# Mutations in a helical minibinder against a prevent-host-death family protein

The starting design was a 67-residue minibinder that lay with two helices against its target, a prevent-host-death family protein from Pseudomonadota. All structures were computer models, and the binding outcomes were predicted from them, not measured.

Target sequence: MDTFSIRDLRERTGDLVRDAEAGKLSLVTKHGQPVFLAVPFDESLLREGVRVALAVKLFDDEVVSLGKAAKLAGMPQSEFIDHLGALKIPVVRYGKEELERELATFE

Starting binder sequence: SPSYEEVQNLYLNTKAKIGAMRLEIANNPGDSPAIRARRKAALKIEEARLQGYKDMLIKMRAEMAAQ

A model of the two together, with the target as the first chain:
Amino acid sequence: MDTFSIRDLRERTGDLVRDAEAGKLSLVTKHGQPVFLAVPFDESLLREGVRVALAVKLFDDEVVSLGKAAKLAGMPQSEFIDHLGALKIPVVRYGKEELERELATFE
Amino acid sequence: SPSYEEVQNLYLNTKAKIGAMRLEIANNPGDSPAIRARRKAALKIEEARLQGYKDMLIKMRAEMAAQ
């Protein structure tokens, strides 16, 4: 997913349109804060797939929490975790150190 | 075969899923006995999966330490 600032909208509209025609989502920011998403217009994006894909992308980019992403996707958090797993997206970015400390107790 | 990091991620994702499933059971006290039994059965499957990933990690750590 590409990110465009408000300045980019004035100067790079061709890139934004080209990305949408290629099926890419674009995030538009103002002062580093998300304002809206530019979503390609096609039938797959008018169905549940867009909702889930959006939620996954926002979670993976650390824009929203796991709970908010699952709510945005319209599914229980446990089911949303399955979607993340299928895409090889880690649910937590921390916790590996704690896991390694726990595993070390078995040596 | 999966890498150590891949199994770490599987373990941590499964752990997070189990936590979410437990909350879903707790947050749906009005569910029918059949639905509740189905949720608990699915939870047990995930708990076994978590133990499997943990056992894999323990084995892989021992193998790496022996090299």
């Amino acid at each position: 997913m590409d990110t465009f600032s408000i300045r980019d909208l004035r100067e790079r509209t061709g890139d934004l349109v080209r990305d949408a025609e290629a099926g890419k989502l674009s995030l538009v920011t103002k002062h580093g804060q998300p304002v809206f998403l530019a979503v390609p217009f096609d039938e797959s994006l008018l169905r549940e797939g867009v909702r889930v894909a959006l939620a996954v992308k926002l979670f993976d980019d650390e824009v929203v929490s796991l709970g908010k992403a699952a709510k945005l996707a319209g599914m229980p958090q446990s089911e949303f975790i399955d979607h993340l797993g299928a895409l090889k997206i880690p649910v937590v970015r921390y916790g590996k150190e704690e896991l390694e400390r726990e595993l070390a107790t078995f040596e | 075969s999966p890498s150590y990091e891949e199994v770490q991620n599987l373990y941590l994702n499964t752990k997070a899923k189990i936590g979410a499933m437990r909350l879903e059971i707790a947050n749906n006290p009005g569910d029918s006995p059949a639905i509740r039994a189905r949720r608990k059965a699915a939870l047990k499957i995930e708990e076994a999966r978590l133990q499997g990933y943990k056992d894999m990690l323990i084995k892989m750590r021992a193998e790496m330490a022996a090299q």

Binder helix 1 made most of the contacts. Its Y4, Q8, Y11 and L12 lay along the target segment from V92 to E100, and its N13 hydrogen-bonded to the backbone of target I89 and V91. Further along, binder K17 paired with target D82, A20 rested against target Q77 and S78, and E24 hydrogen-bonded to target S78. From helix 2, binder K54, L57, I58 and R61 met the target's C-terminal end, including L103, F106 and nearby glutamates.

Each candidate was compared with the working design, the best sequence up to that point.

## N9Q/L23Q/A34S

This candidate was predicted to engage the target more strongly than the starting design, and it became the working design. Binder N9 had hydrogen-bonded to target K96, whereas the longer glutamine lay against target P90 and bonded to the V92 backbone. Binder positions 23 and 34 made no lasting contact before or after. The new loop contacts may have helped, but their effect was not isolated.

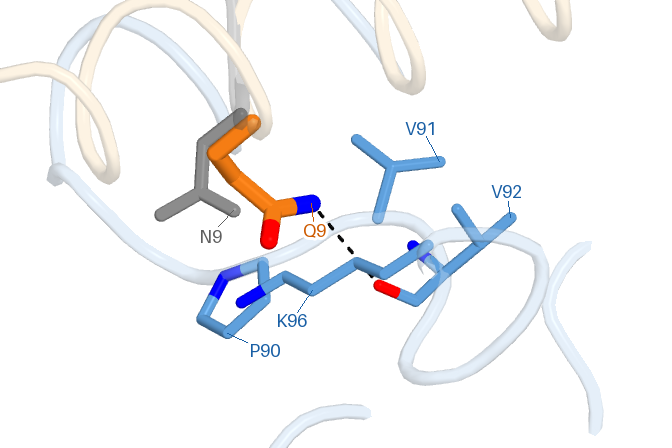
N9Q beside target P90, V91, V92 and K96, with the old side chain in gray, the new one in orange and target residues in blue. Only one of the repeated predictions is pictured each time, with dashes for its possible hydrogen bonds; only those that persist from model to model count as bonds in the text.

## L12H/A20K

Under L12H/A20K, the predicted interaction was strongly disfavoured, and the candidate was dropped. Binder L12 had rested against target G95, K96 and L99, and A20 against target Q77 and S78. The variant could not be placed reliably, so any explanation was tentative, but a long, charged lysine may not have fitted where alanine had.

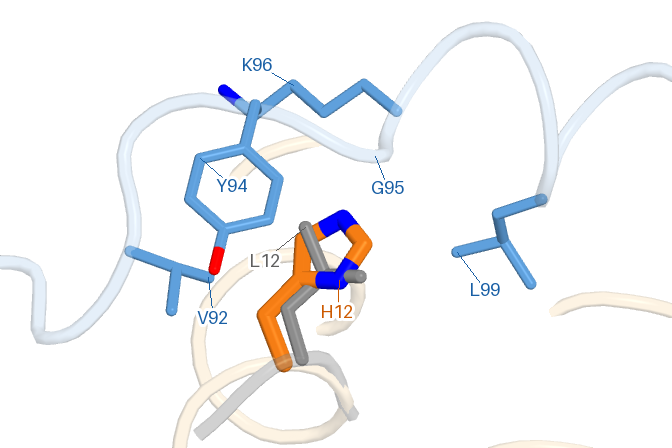
L12H laid onto the earlier design's pose, with target V92, Y94, G95, K96 and L99.

## A20Y/R61V

With A20Y/R61V, the binder was expected to bind much more loosely, and neither mutation was kept. The tyrosine reached target L66, Q77 and I81 but left S78. In helix 2, valine gave up the arginine's salt bridges to target E100 and E107 and only grazed target L103. Lost charge pairing, crowding at binder position 20, or both could have been responsible.

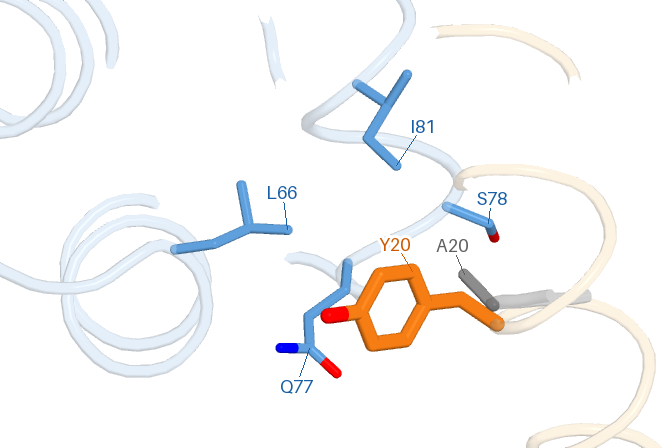
A20Y with target L66, Q77, S78 and I81.

## Q9N/A20S/K54N

Predicted engagement by Q9N/A20S/K54N waned sharply, and the working design stood. No dependable pose emerged. Binder K54 had formed a salt bridge with target E102 and leaned on target F106, roles for which a short, neutral asparagine is poorly suited. Serine also put a hydroxyl into the close approach to target Q77 and S78. Neither effect could be separated from the reversion at binder position 9.

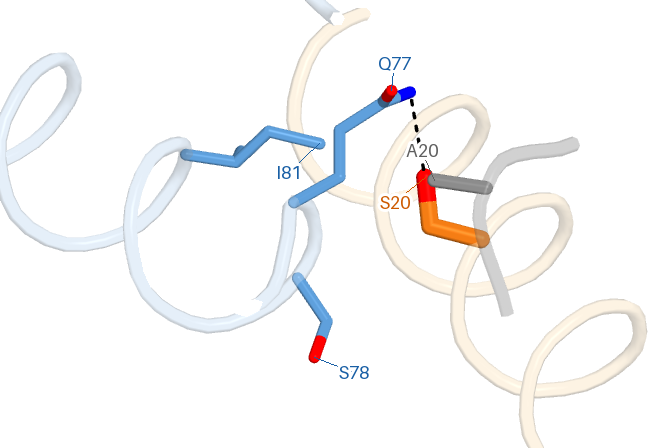
A20S with target Q77, S78 and I81.

## K17R/E24D

In predicted binding, K17R/E24D fell far short of the working design and was discarded. Both mutations preserved charge, yet the model gave no trustworthy placement. Binder K17 had lain across target S78 and I81 while pairing with D82, and binder E24 had hydrogen-bonded to target Q77 and S78. The result suggested that reach and shape mattered at one or both sites.

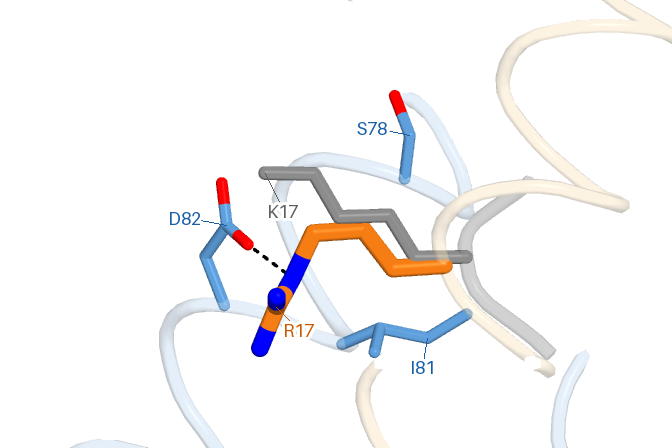
K17R with target S78, I81 and D82.

## Y11L/L57H

When Y11L/L57H was introduced, predicted binding weakened, so it was not retained. Leucine at binder position 11 touched target F106, where tyrosine had touched L99. Histidine at binder position 57 kept little of leucine's contact with target L103. A more polar side chain plausibly suited this hydrophobic patch less well.

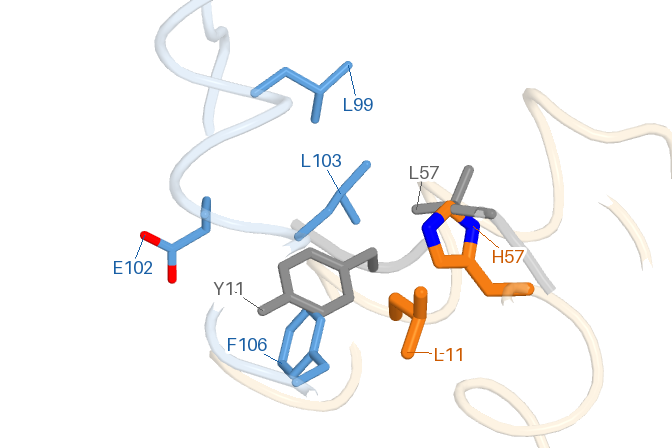
Y11L and L57H with target L99, E102, L103 and F106.

## A16W/E46D

The A16W/E46D candidate was predicted to engage the target more strongly and became the working design. Binder A16 had only brushed target I81, V91 and V92, while tryptophan settled against target L66, V91 and V92. Binder position 46 stayed off the interface. The likeliest explanation was that the large indole ring covered hydrophobic surface beyond alanine's reach, although A16W was not tested alone.

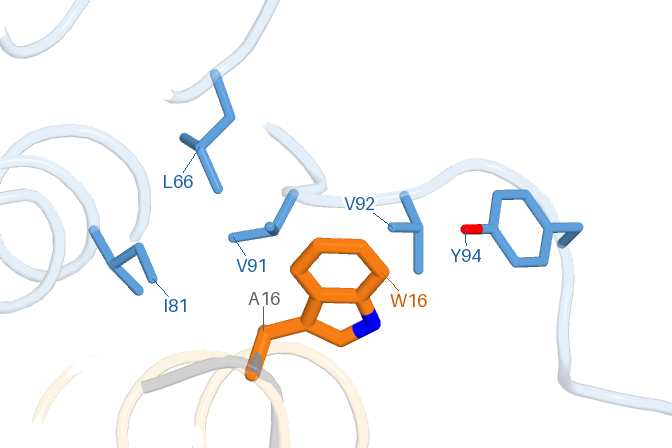
A16W with target L66, I81, V91, V92 and Y94.

## Y11F/L12Y/L57W

Under Y11F/L12Y/L57W, the predicted interaction was about the same, and the working design was kept. Binder F11 moved to target E102 and F106. Binder Y12 met target Y94 and L99 and hydrogen-bonded to E102, and binder W57 spread across target L99, E102, L103 and F106. Binder Y4, however, lost its hold on target E100. The aromatic side chains were apparently tolerated together, with no net benefit.

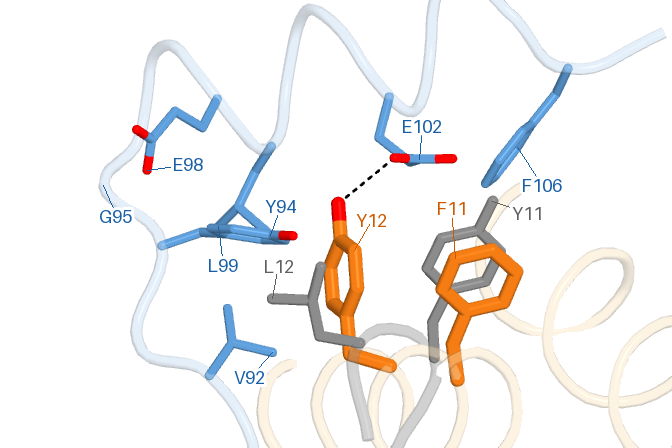
L12Y and Y11F with target V92, Y94, G95, E98, L99, E102 and F106.

## A20Q/R61K

With A20Q/R61K, the modelled binder bound far more loosely, and the pair was rejected. Glutamine lost alanine's contact with target Q77 and S78, and nearby binder E24 lost its bonds to their backbone. Lysine still met target E100 and L103 but no longer paired with E107. The larger residue at binder position 20 may have pushed that end of helix 1 away, with the lost salt bridge possibly adding to the cost.

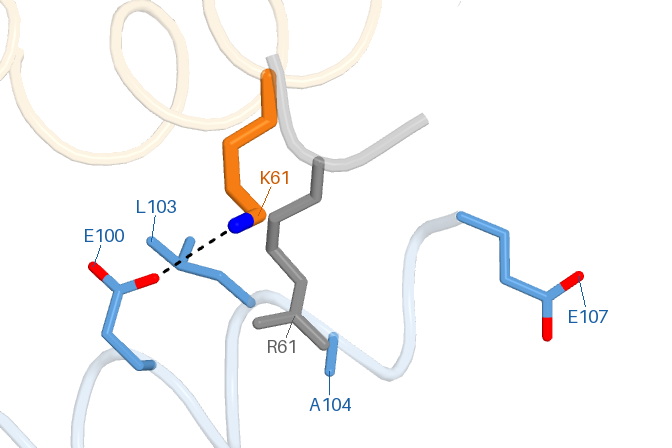
R61K with target E100, L103, A104 and E107.

## Y11N/M21Y/K54I

Engagement by Y11N/M21Y/K54I dropped steeply in the prediction, and the candidate was set aside. Binder N11 touched target L103 in place of L99, and binder Y21 made firmer contact with target S78 than methionine had. Isoleucine at binder position 54 stayed against target F106 but could not pair with E102. Losing the aromatic ring and the positive charge may have outweighed the added contact.

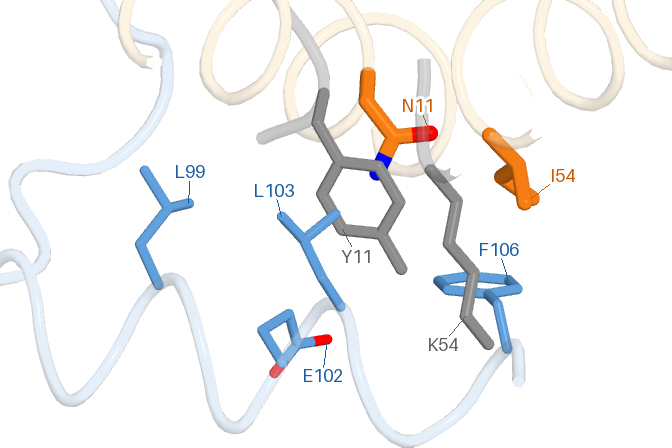
K54I and Y11N with target L99, E102, L103 and F106.

## Y4L/Q9N

The predicted binding of Y4L/Q9N outperformed that of the working design, which it replaced. Both sites nevertheless lost contacts: binder position 4 let go of target E100, and position 9 lost its bond to target V92 and scarcely reached P90. Meanwhile, binder Y11 shifted from target L99 to E102 and F106, hydrogen-bonding to E102. This rearrangement may have accounted for the gain. Glutamine at binder position 9 was evidently dispensable.

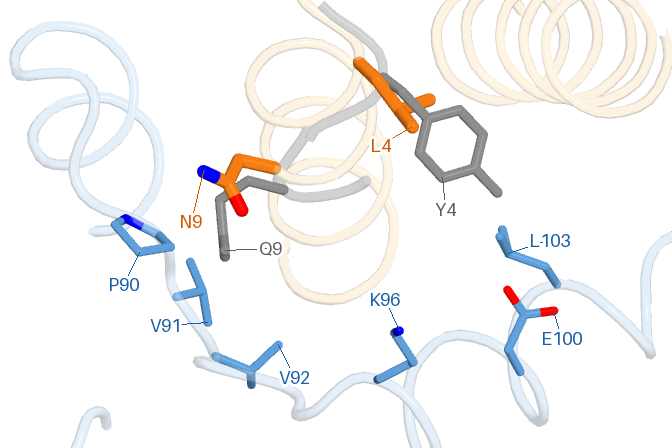
Q9N and Y4L with target P90, V91, V92, K96, E100 and L103.

## Y11A/E24D

Introducing Y11A/E24D greatly weakened predicted binding, and the working design was unchanged. Alanine still touched target F106 but lost tyrosine's contact with E102. Aspartate, one methylene shorter than glutamate, lost the hydrogen bonds to target S78 and only skimmed P76 and S78. Helix 1 thus appeared to have been loosened at two widely spaced points.

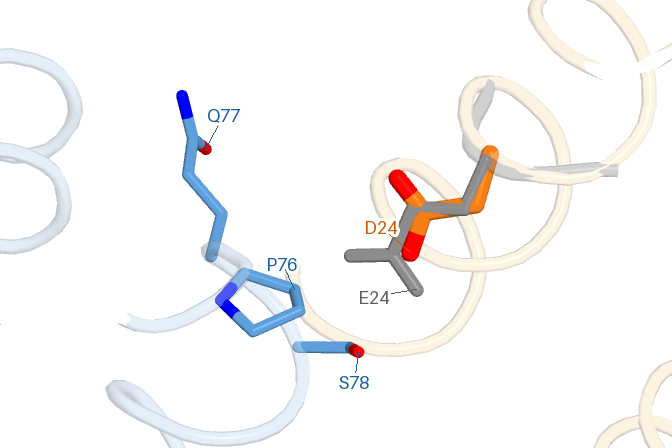
E24D with target P76, Q77 and S78.

## M21I/L57A

This candidate was predicted to engage the target less strongly and was not carried forward. Binder position 21 remained in marginal contact with target S78. Binder L57 had by now come to rest against target F106, and alanine made no sustained contact there. That lost hydrophobic contact was the more probable cause.

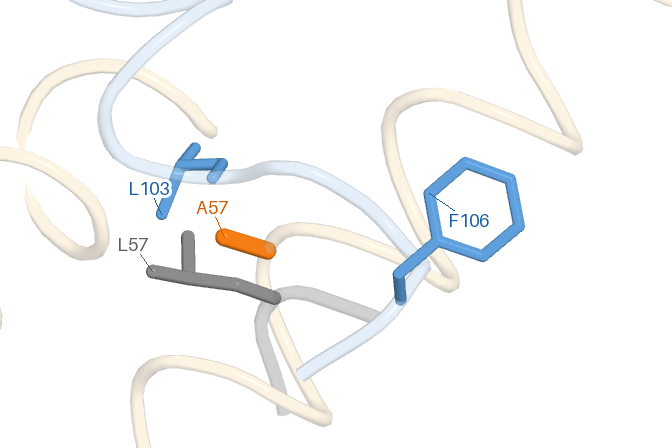
L57A with target L103 and F106.

## L12W/N13V/E24S

Under L12W/N13V/E24S, the modelled interaction was heavily disfavoured, and all three mutations were dropped. The binder's position was too uncertain to assign new contacts. Valine's side chain could not have reproduced the hydrogen bonds from binder N13 to the target I89 and V91 backbone, and serine was probably too short to reach target S78. Whether tryptophan fitted leucine's site among target V92, Y94 and E102 remained unresolved.

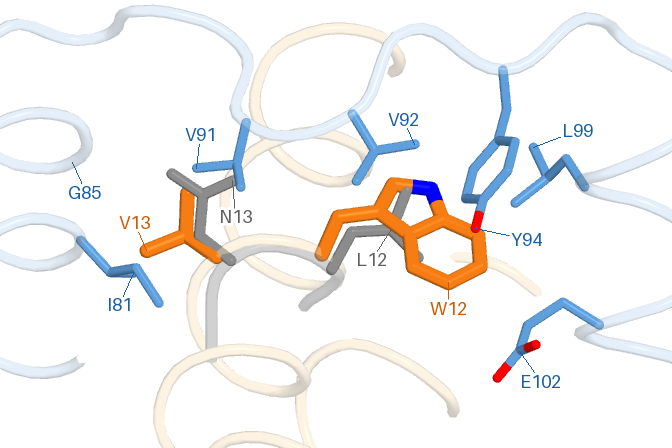
L12W and N13V with target I81, G85, V91, V92, Y94, L99 and E102.

## A42Q/K54D

With A42Q/K54D, the binder was expected to hold the target much more loosely, and the candidate was discarded. Binder position 42 stayed away from the target. Aspartate touched target F106 as lysine had, but binder Y11 lost its contacts with target E102. An added negative charge near this acidic target helix may have disturbed the arrangement.

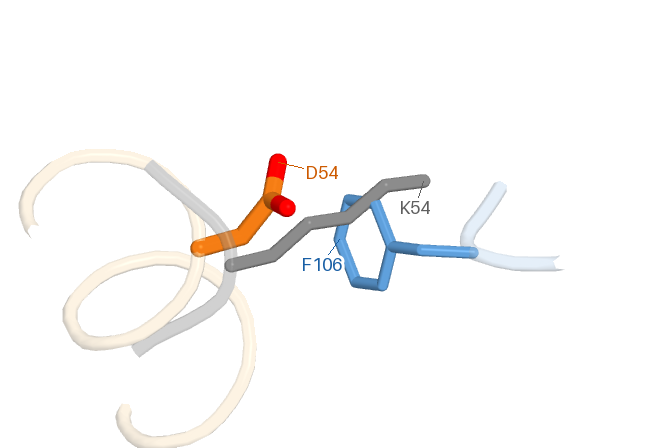
K54D with target F106.

## Y11L/K54L

Computed engagement by Y11L/K54L declined, and the working design stayed in place. Both leucines touched target F106, but the hydrogen bond from binder Y11 to target E102 was gone, as was the close contact between binder K15 and that glutamate. Hydrophobic contact alone seemed insufficient to replace the tyrosine and lysine.

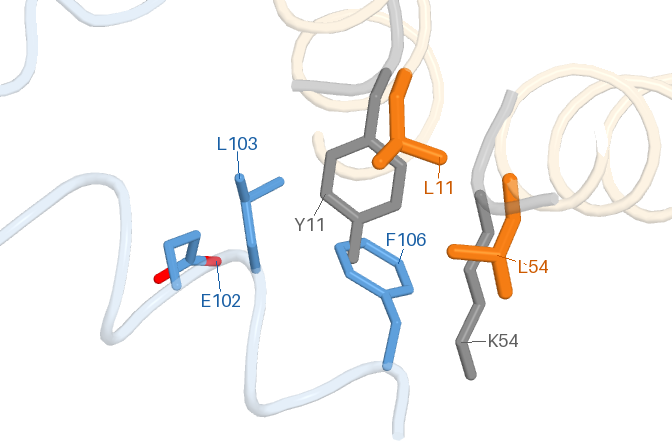
Y11L and K54L with target E102, L103 and F106.

## N13E/E24Q

In predicted binding, N13E/E24Q substantially underperformed the working design and was not adopted. No reliable complex was obtained. Glutamate lacks the amide donor with which binder N13 could bond to the target I89 and V91 backbone, and glutamine removed the charge from the binder's contact with target S78. Either mutation could have undermined the interface.

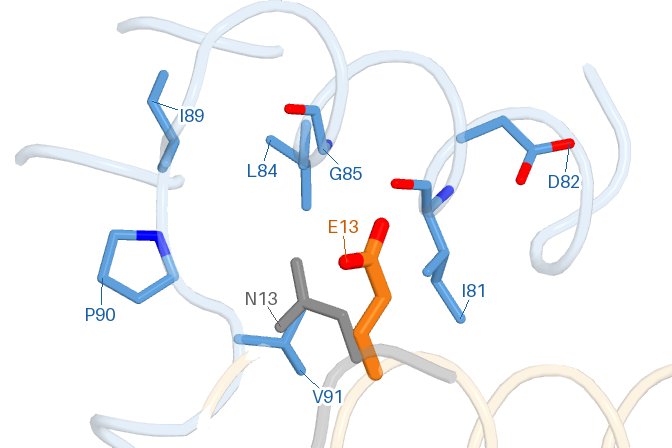
N13E with target I81, D82, L84, G85, I89, P90 and V91.

## The final design

The best design overall came from the Y4L/Q9N candidate. It carried Y4L/A16W/L23Q/A34S/E46D relative to the start, with position 9 back at asparagine. It was predicted to bind far better than the starting design, and its interface was modelled with confidence.

Final binder sequence: SPSLEEVQNLYLNTKWKIGAMRQEIANNPGDSPSIRARRKAALKIDEARLQGYKDMLIKMRAEMAAQ

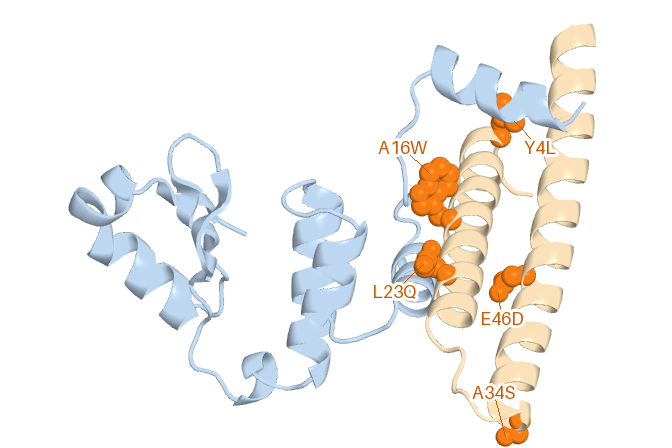
The final complex, with the target in pale blue, the binder in pale orange and side chains that differ from the start as orange spheres.

## What the predictions favored

The predictions favored a hydrophobic centre on binder helix 1, with tryptophan at position 16 against target V91, V92 and Y94 and leucine beside it at position 12. Polar anchors surrounded this centre: binder N13 bonded to the target I89 and V91 backbone, K17 paired with target D82, and E24 bonded to target S78. Between K17 and E24, alanine was preferred at position 20, facing target Q77 and S78.

At the target's C-terminal helix, the models favored nonpolar contact with L103 and F106 together with partners for the glutamates. Binder position 11 did best with an aromatic ring and position 57 with a sizeable hydrophobic side chain, alongside I58. Binder K15 paired with target E102 and R61 with target E100, and lysine remained the preferred residue at position 54. Binder positions 4 and 9 did not need their direct contacts.

The predictions argued against enlarging binder A20, shortening or neutralizing E24, replacing N13, K17 or R61, putting small residues at 11 or 57, and removing or reversing the charge at 54. Because every candidate combined mutations, these preferences were inferences, best supported at positions 11, 20, 24 and 54, where several different substitutions pointed the same way.